The target is carbon monoxide dehydrogenase subunit G from Bacillota, possibly a single domain of it.

Target sequence: MQVAGSQKIAAPVETVWACLNDQEVLARCTPGCKQLTRVDEDQYEAELELGIAAIRGRYKGRIAIEDKEPPNRYRLNIEGEGGPGFVRASLVLDLEPQGDGTLLKYQGEAQVGGPVASIGQRVLGGVAKMIMGQFFGGLAREIEQRKAG

Starting binder, an 89-residue minibinder: NKKEEIEKLIKKIEKIIDKNYDKIVKLIKKKRKGQSKVSDKDLDEILDIFEEVLDLYEEIFQNPEDKKLYKKIDKKFKKLEDMLEKYLQ

Every structure and every verdict below is a prediction model's reading of the interface, not a laboratory measurement.

## Mutant 1: D18N

The first edit, D18N, sits on the binder's helix 1 and is expected to make little difference, so the starting design stays the incumbent. D18 has no lasting contact with the target. N18 keeps a similar size but drops the negative charge, and it now rests against the target's I52. Nearby, the binder's E14 also picks up a contact with M130. A short polar side chain probably gains little from a greasy neighbor like I52, which would fit the flat result.

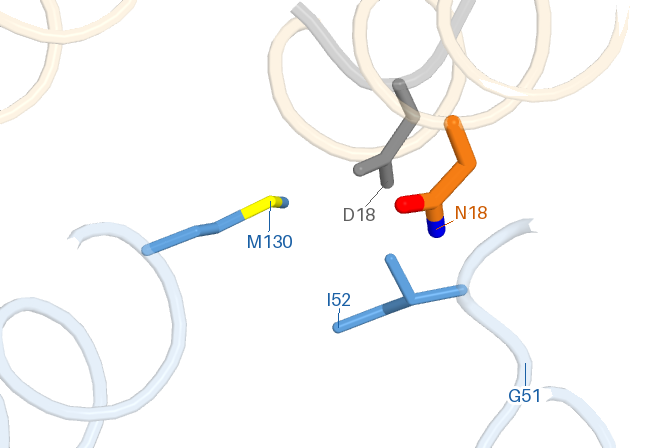
Close-up of D18N beside the target's G51, I52 and M130, with the old side chain in gray, the new one in orange and the target in blue. Only one of the repeated predictions is pictured each time, with dashes for its possible hydrogen bonds; the text follows the consensus of the predictions, so the two can differ.

## Mutant 2: K3R

K3R, near the start of helix 1, is also expected to leave binding about where it was, and the incumbent stands. K3 only grazes the target's A148, while R3 settles against Q145. Two contacts appear elsewhere: the binder's D18 hydrogen-bonds to the backbone of A53, and Q62 touches Q7. The edit swaps one positive charge for another at the edge of the interface, so a small effect seems reasonable.

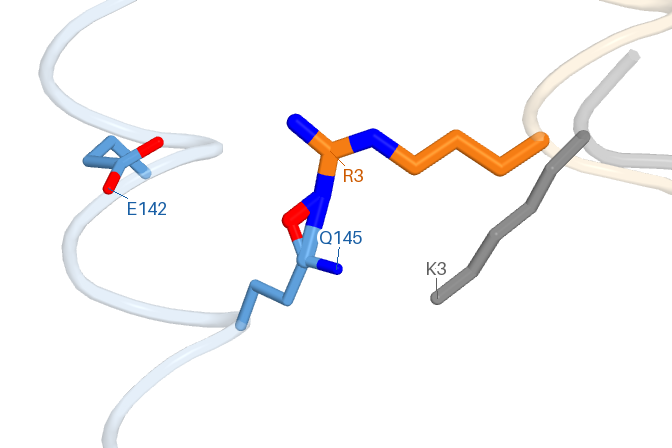
Close-up of K3R with the target's E142 and Q145, the old binder laid onto the new pose.

## Mutant 3: Q62V

Q62V, on helix 2, is predicted to come out level with the incumbent, which is kept. Q62 lies loosely against the target's S6, Q7 and K8, and V62 keeps only a light touch on S6. The rest of the interface shifts in both directions. E14 gains M130, D18 gains a hydrogen bond to the backbone of A53, and Y21 gains one to the backbone of G126, while F61 loses R141. Valine cannot hydrogen-bond through its side chain, but the original glutamine was making only weak contact here, so there was little to lose.

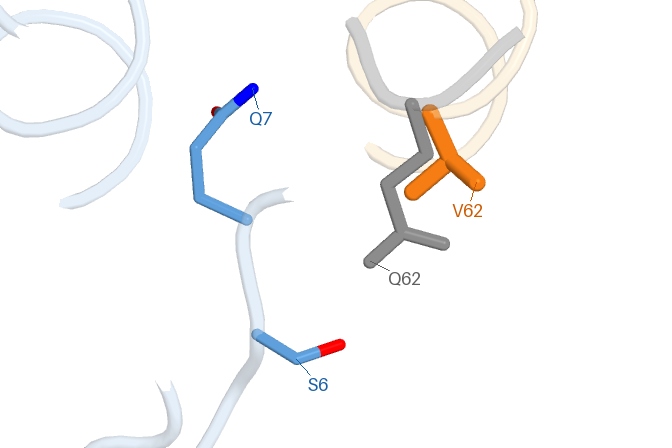
Close-up of Q62V beside the target's S6 and Q7.

## Mutant 4: E7R

E7R reverses a charge on helix 1 and is expected to change almost nothing; the incumbent is unchanged. Neither E7 nor R7 holds a lasting contact with the target in these models. With no partner before or after, even a full switch from negative to positive has little to act on, which probably accounts for the result.

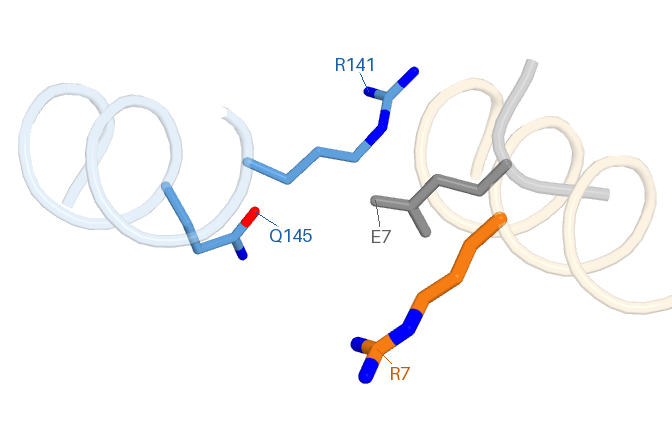
Close-up of E7R with the target's R141 and Q145.

## Mutant 5: Y57F

Y57F, on helix 2, is expected to hurt, and the incumbent is retained. Y57 lies against the target's Q134. The edit removes only the ring's hydroxyl group, leaving an aromatic side chain of nearly the same size. For F57 the model does not settle on a placement it trusts, so there are no new contacts to compare. The loss is predicted, but the contacts do not explain it.

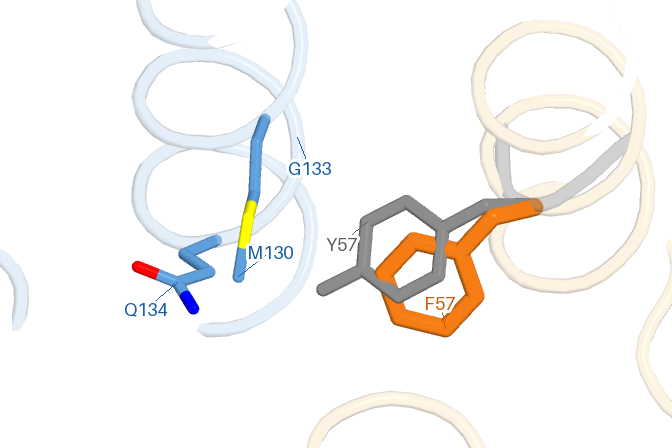
Close-up of Y57F near the target's M130, G133 and Q134, the variant laid onto the earlier design's pose.

## Mutant 6: V25M

V25M, on helix 1, is likewise expected to hurt, and the incumbent carries on. V25 makes only a slight contact with the target's A53. Methionine is also hydrophobic, but longer and more flexible. Again the model gives no reliable placement for the new side chain. The extra length may fit poorly at this spot, though no contact is available to confirm it.

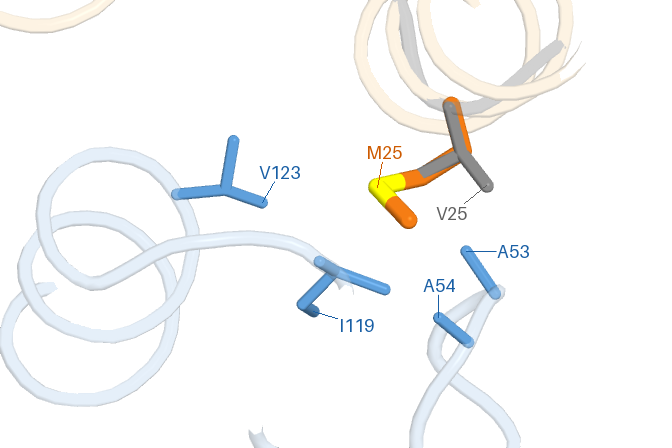
Close-up of V25M beside the target's A53, A54, I119 and V123, the variant laid onto the earlier design's pose.

## Mutant 7: D55Y

D55Y, on helix 2, is expected to hurt as well, so it is not carried forward. D55 forms a salt bridge with the target's K129. Tyrosine has no negative charge to offer that lysine, and it is much bulkier. The model finds no dependable position for Y55. Losing the opposite charge across from K129 is the likeliest reason for the drop.

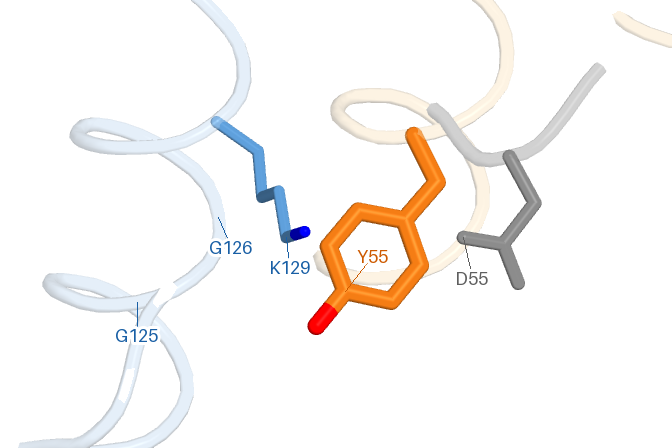
Close-up of D55Y with the target's G125, G126 and K129.

## Mutant 8: D18K

D18K returns to helix 1 and is expected to help, so it becomes the new incumbent. D18 had no lasting partner, whereas K18 lies along the target's I52 and M130. Lysine's long carbon chain can rest against hydrophobic residues while its charged end stays near water, which may be part of the benefit. Other contacts change too: the binder's E7 now forms a salt bridge with R141, and L54 touches K129. The gain cannot be assigned to K18's own contacts alone.

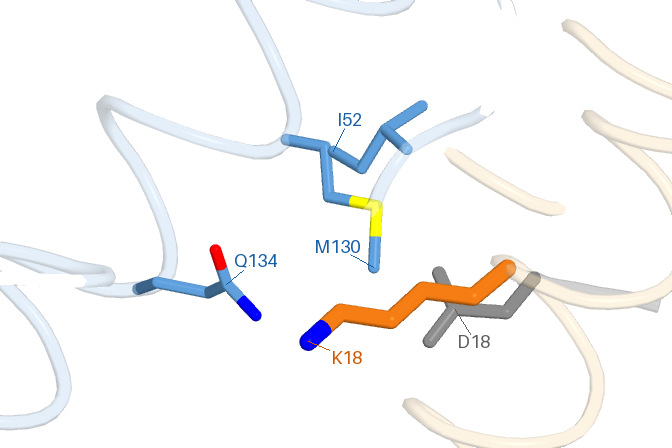
Close-up of D18K beside the target's I52, M130 and Q134.

## Mutant 9: Q62N

Q62N, made on the D18K design, is expected to help and takes over as the incumbent. In this background Q62 already hydrogen-bonds to the backbone of the target's S6 and K8 and rests on Q7. N62 keeps all of that, adds a hydrogen bond to Q7 and also contacts K8. Around it, E58 gains a hydrogen bond to the backbone of S6, and F61's own backbone gains one to Q7. E7 gives up its contacts with R141 for a hydrogen bond to Q145, and E58 leaves K129. The shorter amide appears to suit this polar strand, though the neighboring shifts may contribute.

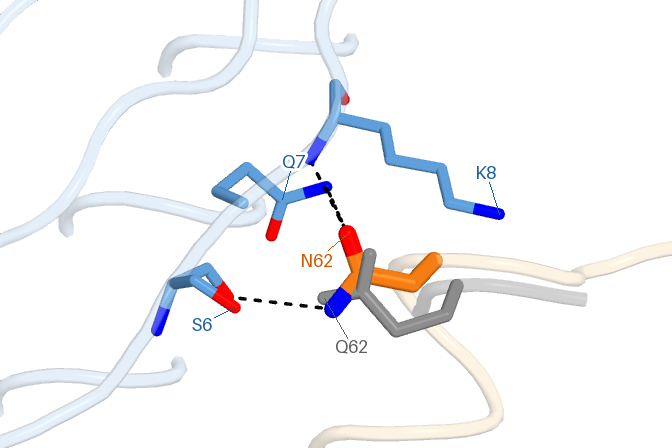
Close-up of Q62N along the target's S6, Q7 and K8.

## Mutant 10: R32Q

R32Q, toward the end of helix 1, is expected to make no real difference, and the incumbent remains. R32 hydrogen-bonds to the backbone of the target's S118, and Q32 makes the same bond. The only other change is that N62 loses its contact with K8. The contact at S118 seems to need a polar side chain rather than a positive charge.

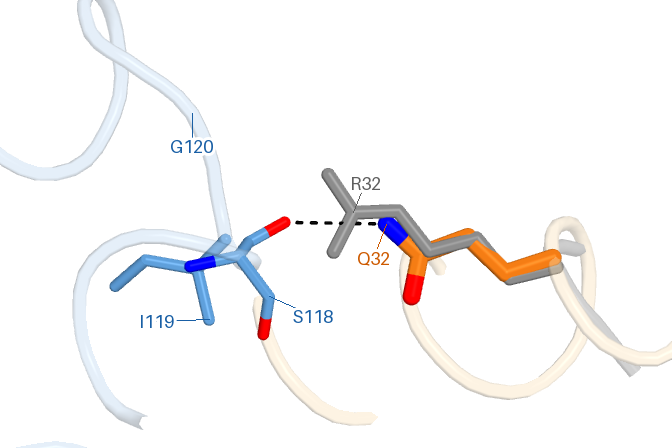
Close-up of R32Q with the target's S118, I119 and G120.

## Mutant 11: K18T

K18T replaces the recently adopted lysine and is expected to perform about as well, so the incumbent keeps K18. K18 lies against the target's I52 and M130, while the much shorter T18 only skims G51, I52 and M130. That weaker contact costs nothing noticeable in the prediction. K18's reach across these two residues therefore may not be the main source of the earlier gain, and the contacts leave that question open.

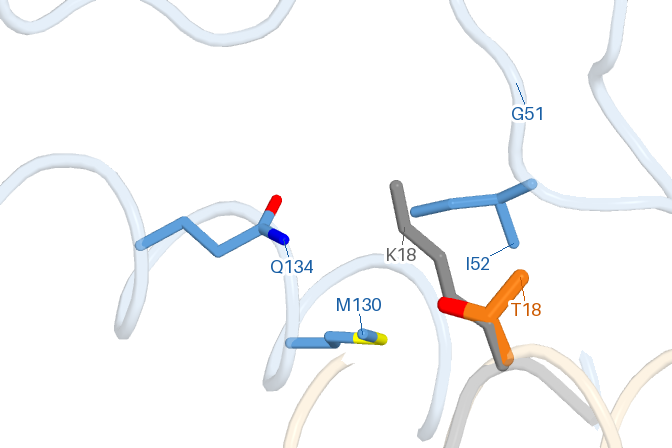
Close-up of K18T beside the target's G51, I52, M130 and Q134.

## Mutant 12: Y57W

Y57W, on helix 2, is predicted to match the incumbent without displacing it. Y57 currently rests on the target's G133. The larger W57 spreads over M130, G133 and Q134, and both Y21 and F50 move into contact with M130. In exchange, K18 loses both I52 and M130. The wider aromatic surface probably gains on one side roughly what is given up on the other.

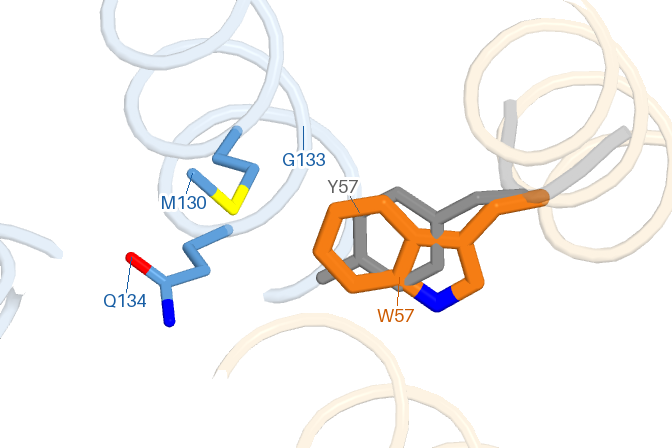
Close-up of Y57W over the target's M130, G133 and Q134.

## Mutant 13: Y21I

Y21I, on helix 1, is expected to help a great deal and becomes the incumbent. Y21 lies against the target's I52, V123 and V127. I21 keeps I52 and V127 but gives up V123. Elsewhere, F50 reaches G126 and E58 returns to K129. A compact, fully hydrophobic side chain is a natural match for isoleucine and valine, and it leaves no hydroxyl group to accommodate. Even so, the contact changes are modest and do not fully account for so large a predicted gain.

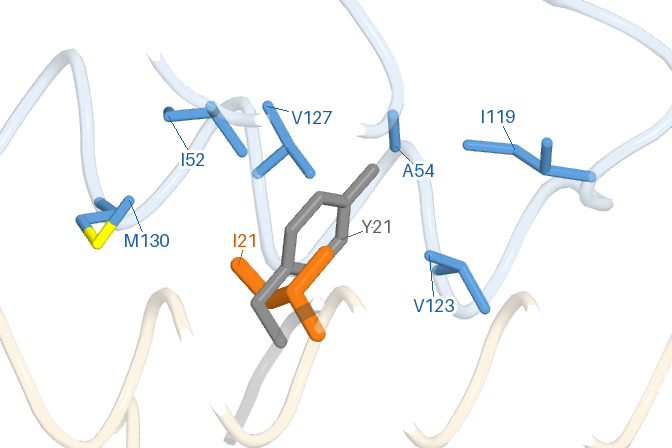
Close-up of Y21I with the target's I52, A54, I119, V123, V127 and M130.

## Mutant 14: F61N

F61N, on helix 2, is expected to help and is carried forward as the incumbent. F61 rests on the target's G133 and G137, and its backbone hydrogen-bonds to Q7. N61 keeps that backbone bond and the contact with G137, loses G133, and gains a side-chain hydrogen bond to R141. Nearby, I10 comes to rest on R141, and Y57 hydrogen-bonds to the backbone of Q134. A polar side chain likely suits the charged arginine better than a phenylalanine ring does, with the neighboring gains possibly adding to the effect.

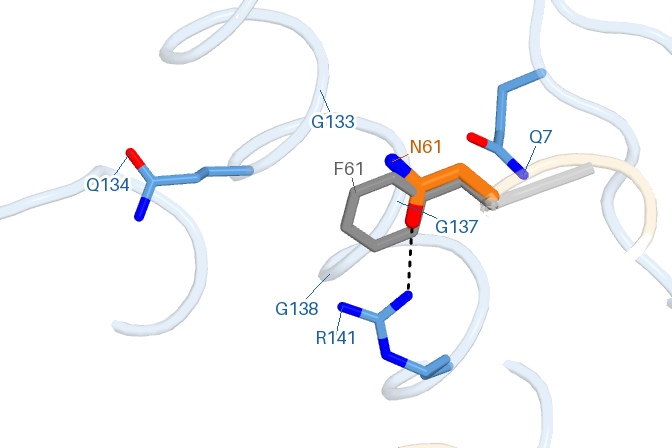
Close-up of F61N beside the target's Q7, G133, Q134, G137, G138 and R141.

## Mutant 15: L54M

L54M, on helix 2, is expected to leave binding essentially unchanged, and the incumbent holds. L54 sits against the target's G126, K129 and M130, and M54 covers the same three residues. The one recorded loss is N61's contact with G137. Both side chains are hydrophobic and similar in size, so the swap probably gives this surface much the same partner.

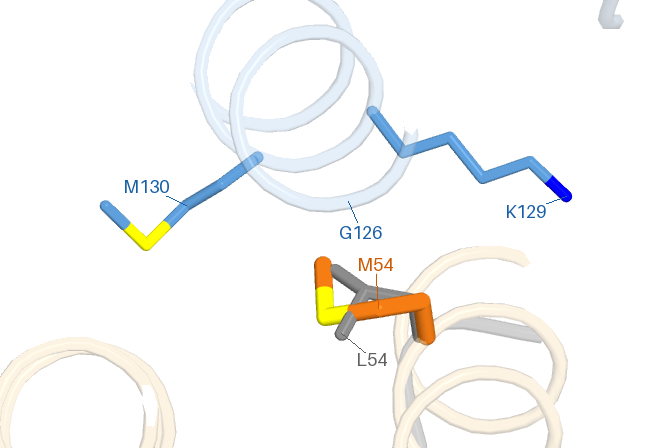
Close-up of L54M with the target's G126, K129 and M130.

## Mutant 16: V25G

V25G, on helix 1, is expected to have little effect, and the incumbent keeps its valine. V25 now touches the target's I119. G25 has no side chain and makes no lasting contact at all. Since removing that contact barely registers, the valine probably contributes little direct binding here. Glycine does tend to loosen helices, a general reason for caution with this edit.

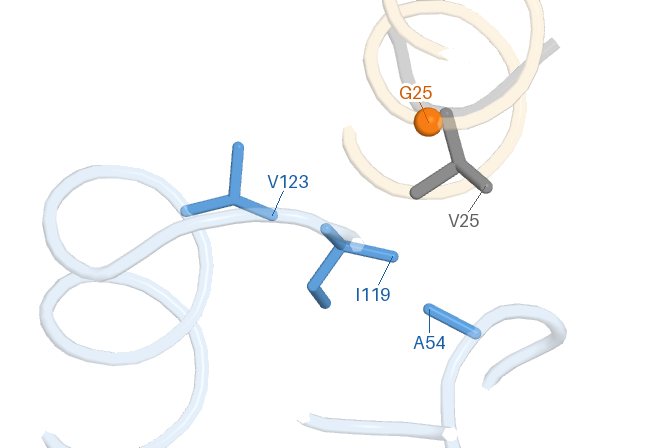
Close-up of V25G near the target's A54, I119 and V123.

## Mutant 17: Y57F

Y57F is made again, this time on the evolved design, and is expected to make little difference; the incumbent stays. Y57 contacts the target's M130 and G133 and hydrogen-bonds to the backbone of Q134. F57 keeps both contacts and loses the hydrogen bond. The same edit was predicted to hurt the starting design, so its effect depends on the surrounding sequence. In this setting, the aromatic ring seems to matter more than the hydroxyl.

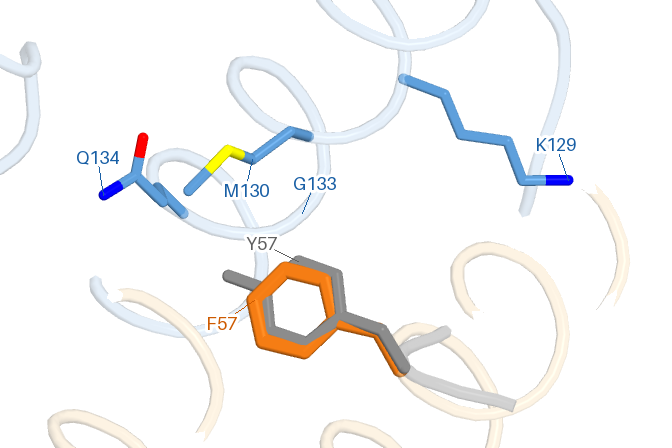
Close-up of Y57F with the target's K129, M130, G133 and Q134.

## Mutant 18: E14Q

E14Q, on helix 1, is predicted to be no better or worse than the incumbent, which is kept. E14 touches the target's M130 and Q134. Q14 is nearly the same size but uncharged, and it keeps only Q134. Neither contact relies on a negative charge, which probably explains why losing it matters so little.

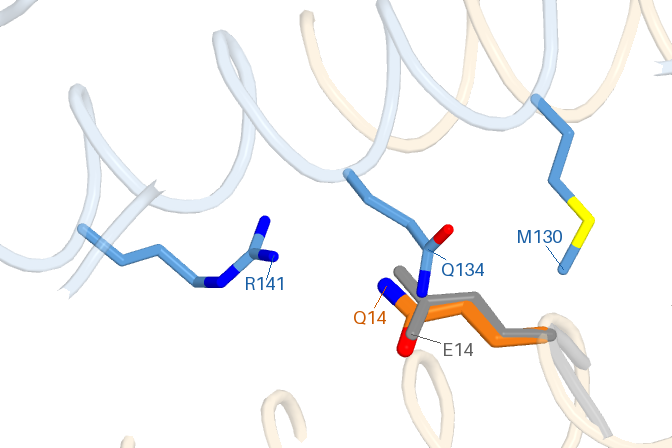
Close-up of E14Q beside the target's M130, Q134 and R141.

## The best design

The overall best is the incumbent from mutant 14, the starting design with D18K/Y21I/F61N/Q62N. It is predicted to bind far better than the start, and the model is confident in its interface.

Final binder sequence: NKKEEIEKLIKKIEKIIKKNIDKIVKLIKKKRKGQSKVSDKDLDEILDIFEEVLDLYEEINNNPEDKKLYKKIDKKFKKLEDMLEKYLQ

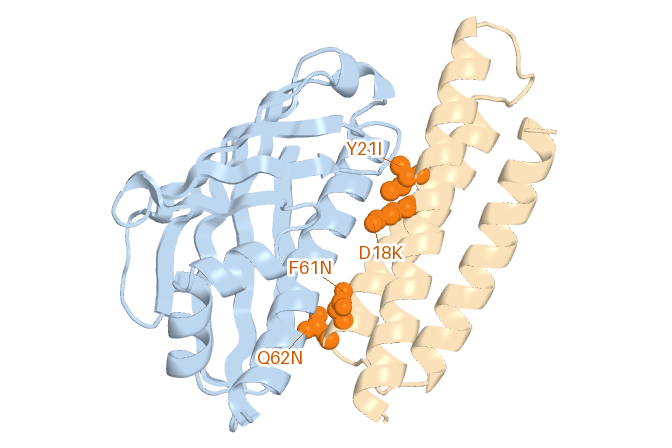
The whole final complex, with the target in pale blue, the binder in pale orange and the side chains that differ from the start as orange spheres.

## What this target wants from a binder

The predictions favor a two-helix binder that matches a mixed surface: hydrophobic in the middle, positively charged along one side and polar at the strand edge.

Against the target's I52 and V127, position 21 favors a compact hydrophobic side chain, and isoleucine is expected to be far better than tyrosine. Position 54 also needs a hydrophobic residue, with leucine and methionine about equal over G126, K129 and M130. Position 57 has been tried only with aromatics. Tryptophan and phenylalanine both match tyrosine in later designs, but phenylalanine is expected to hurt the starting one, so tyrosine is the cautious choice.

The positive residues call for acids. D44, D48 and E51 form salt bridges with R122; they were never varied, so their importance is inferred from the model. D55 pairs with K129, and replacing it with tyrosine is expected to hurt. In the final model E7 pairs with R141, but its only edit was tested before that contact existed. The binder's K11 lies close to R141 with the same charge, which makes it a reasonable place to try something else.

At the strand edge, asparagine is favored at position 62, where it bonds with S6, Q7 and K8, and at position 61, where it reaches R141. Position 32 needs a polar group for the backbone of S118, and arginine or glutamine will do.

Other positions are more forgiving. At position 18, lysine is favored over aspartate and threonine does about as well as lysine, while asparagine brought no gain in the starting design. Position 14 accepts glutamate or glutamine. Position 25 tolerates glycine in the later design, but methionine is expected to hurt the early one, so added length there is a risk.

Above all, the predictions advise against giving up the acid facing K129, and against assuming that an edit will behave the same once its neighbors have changed.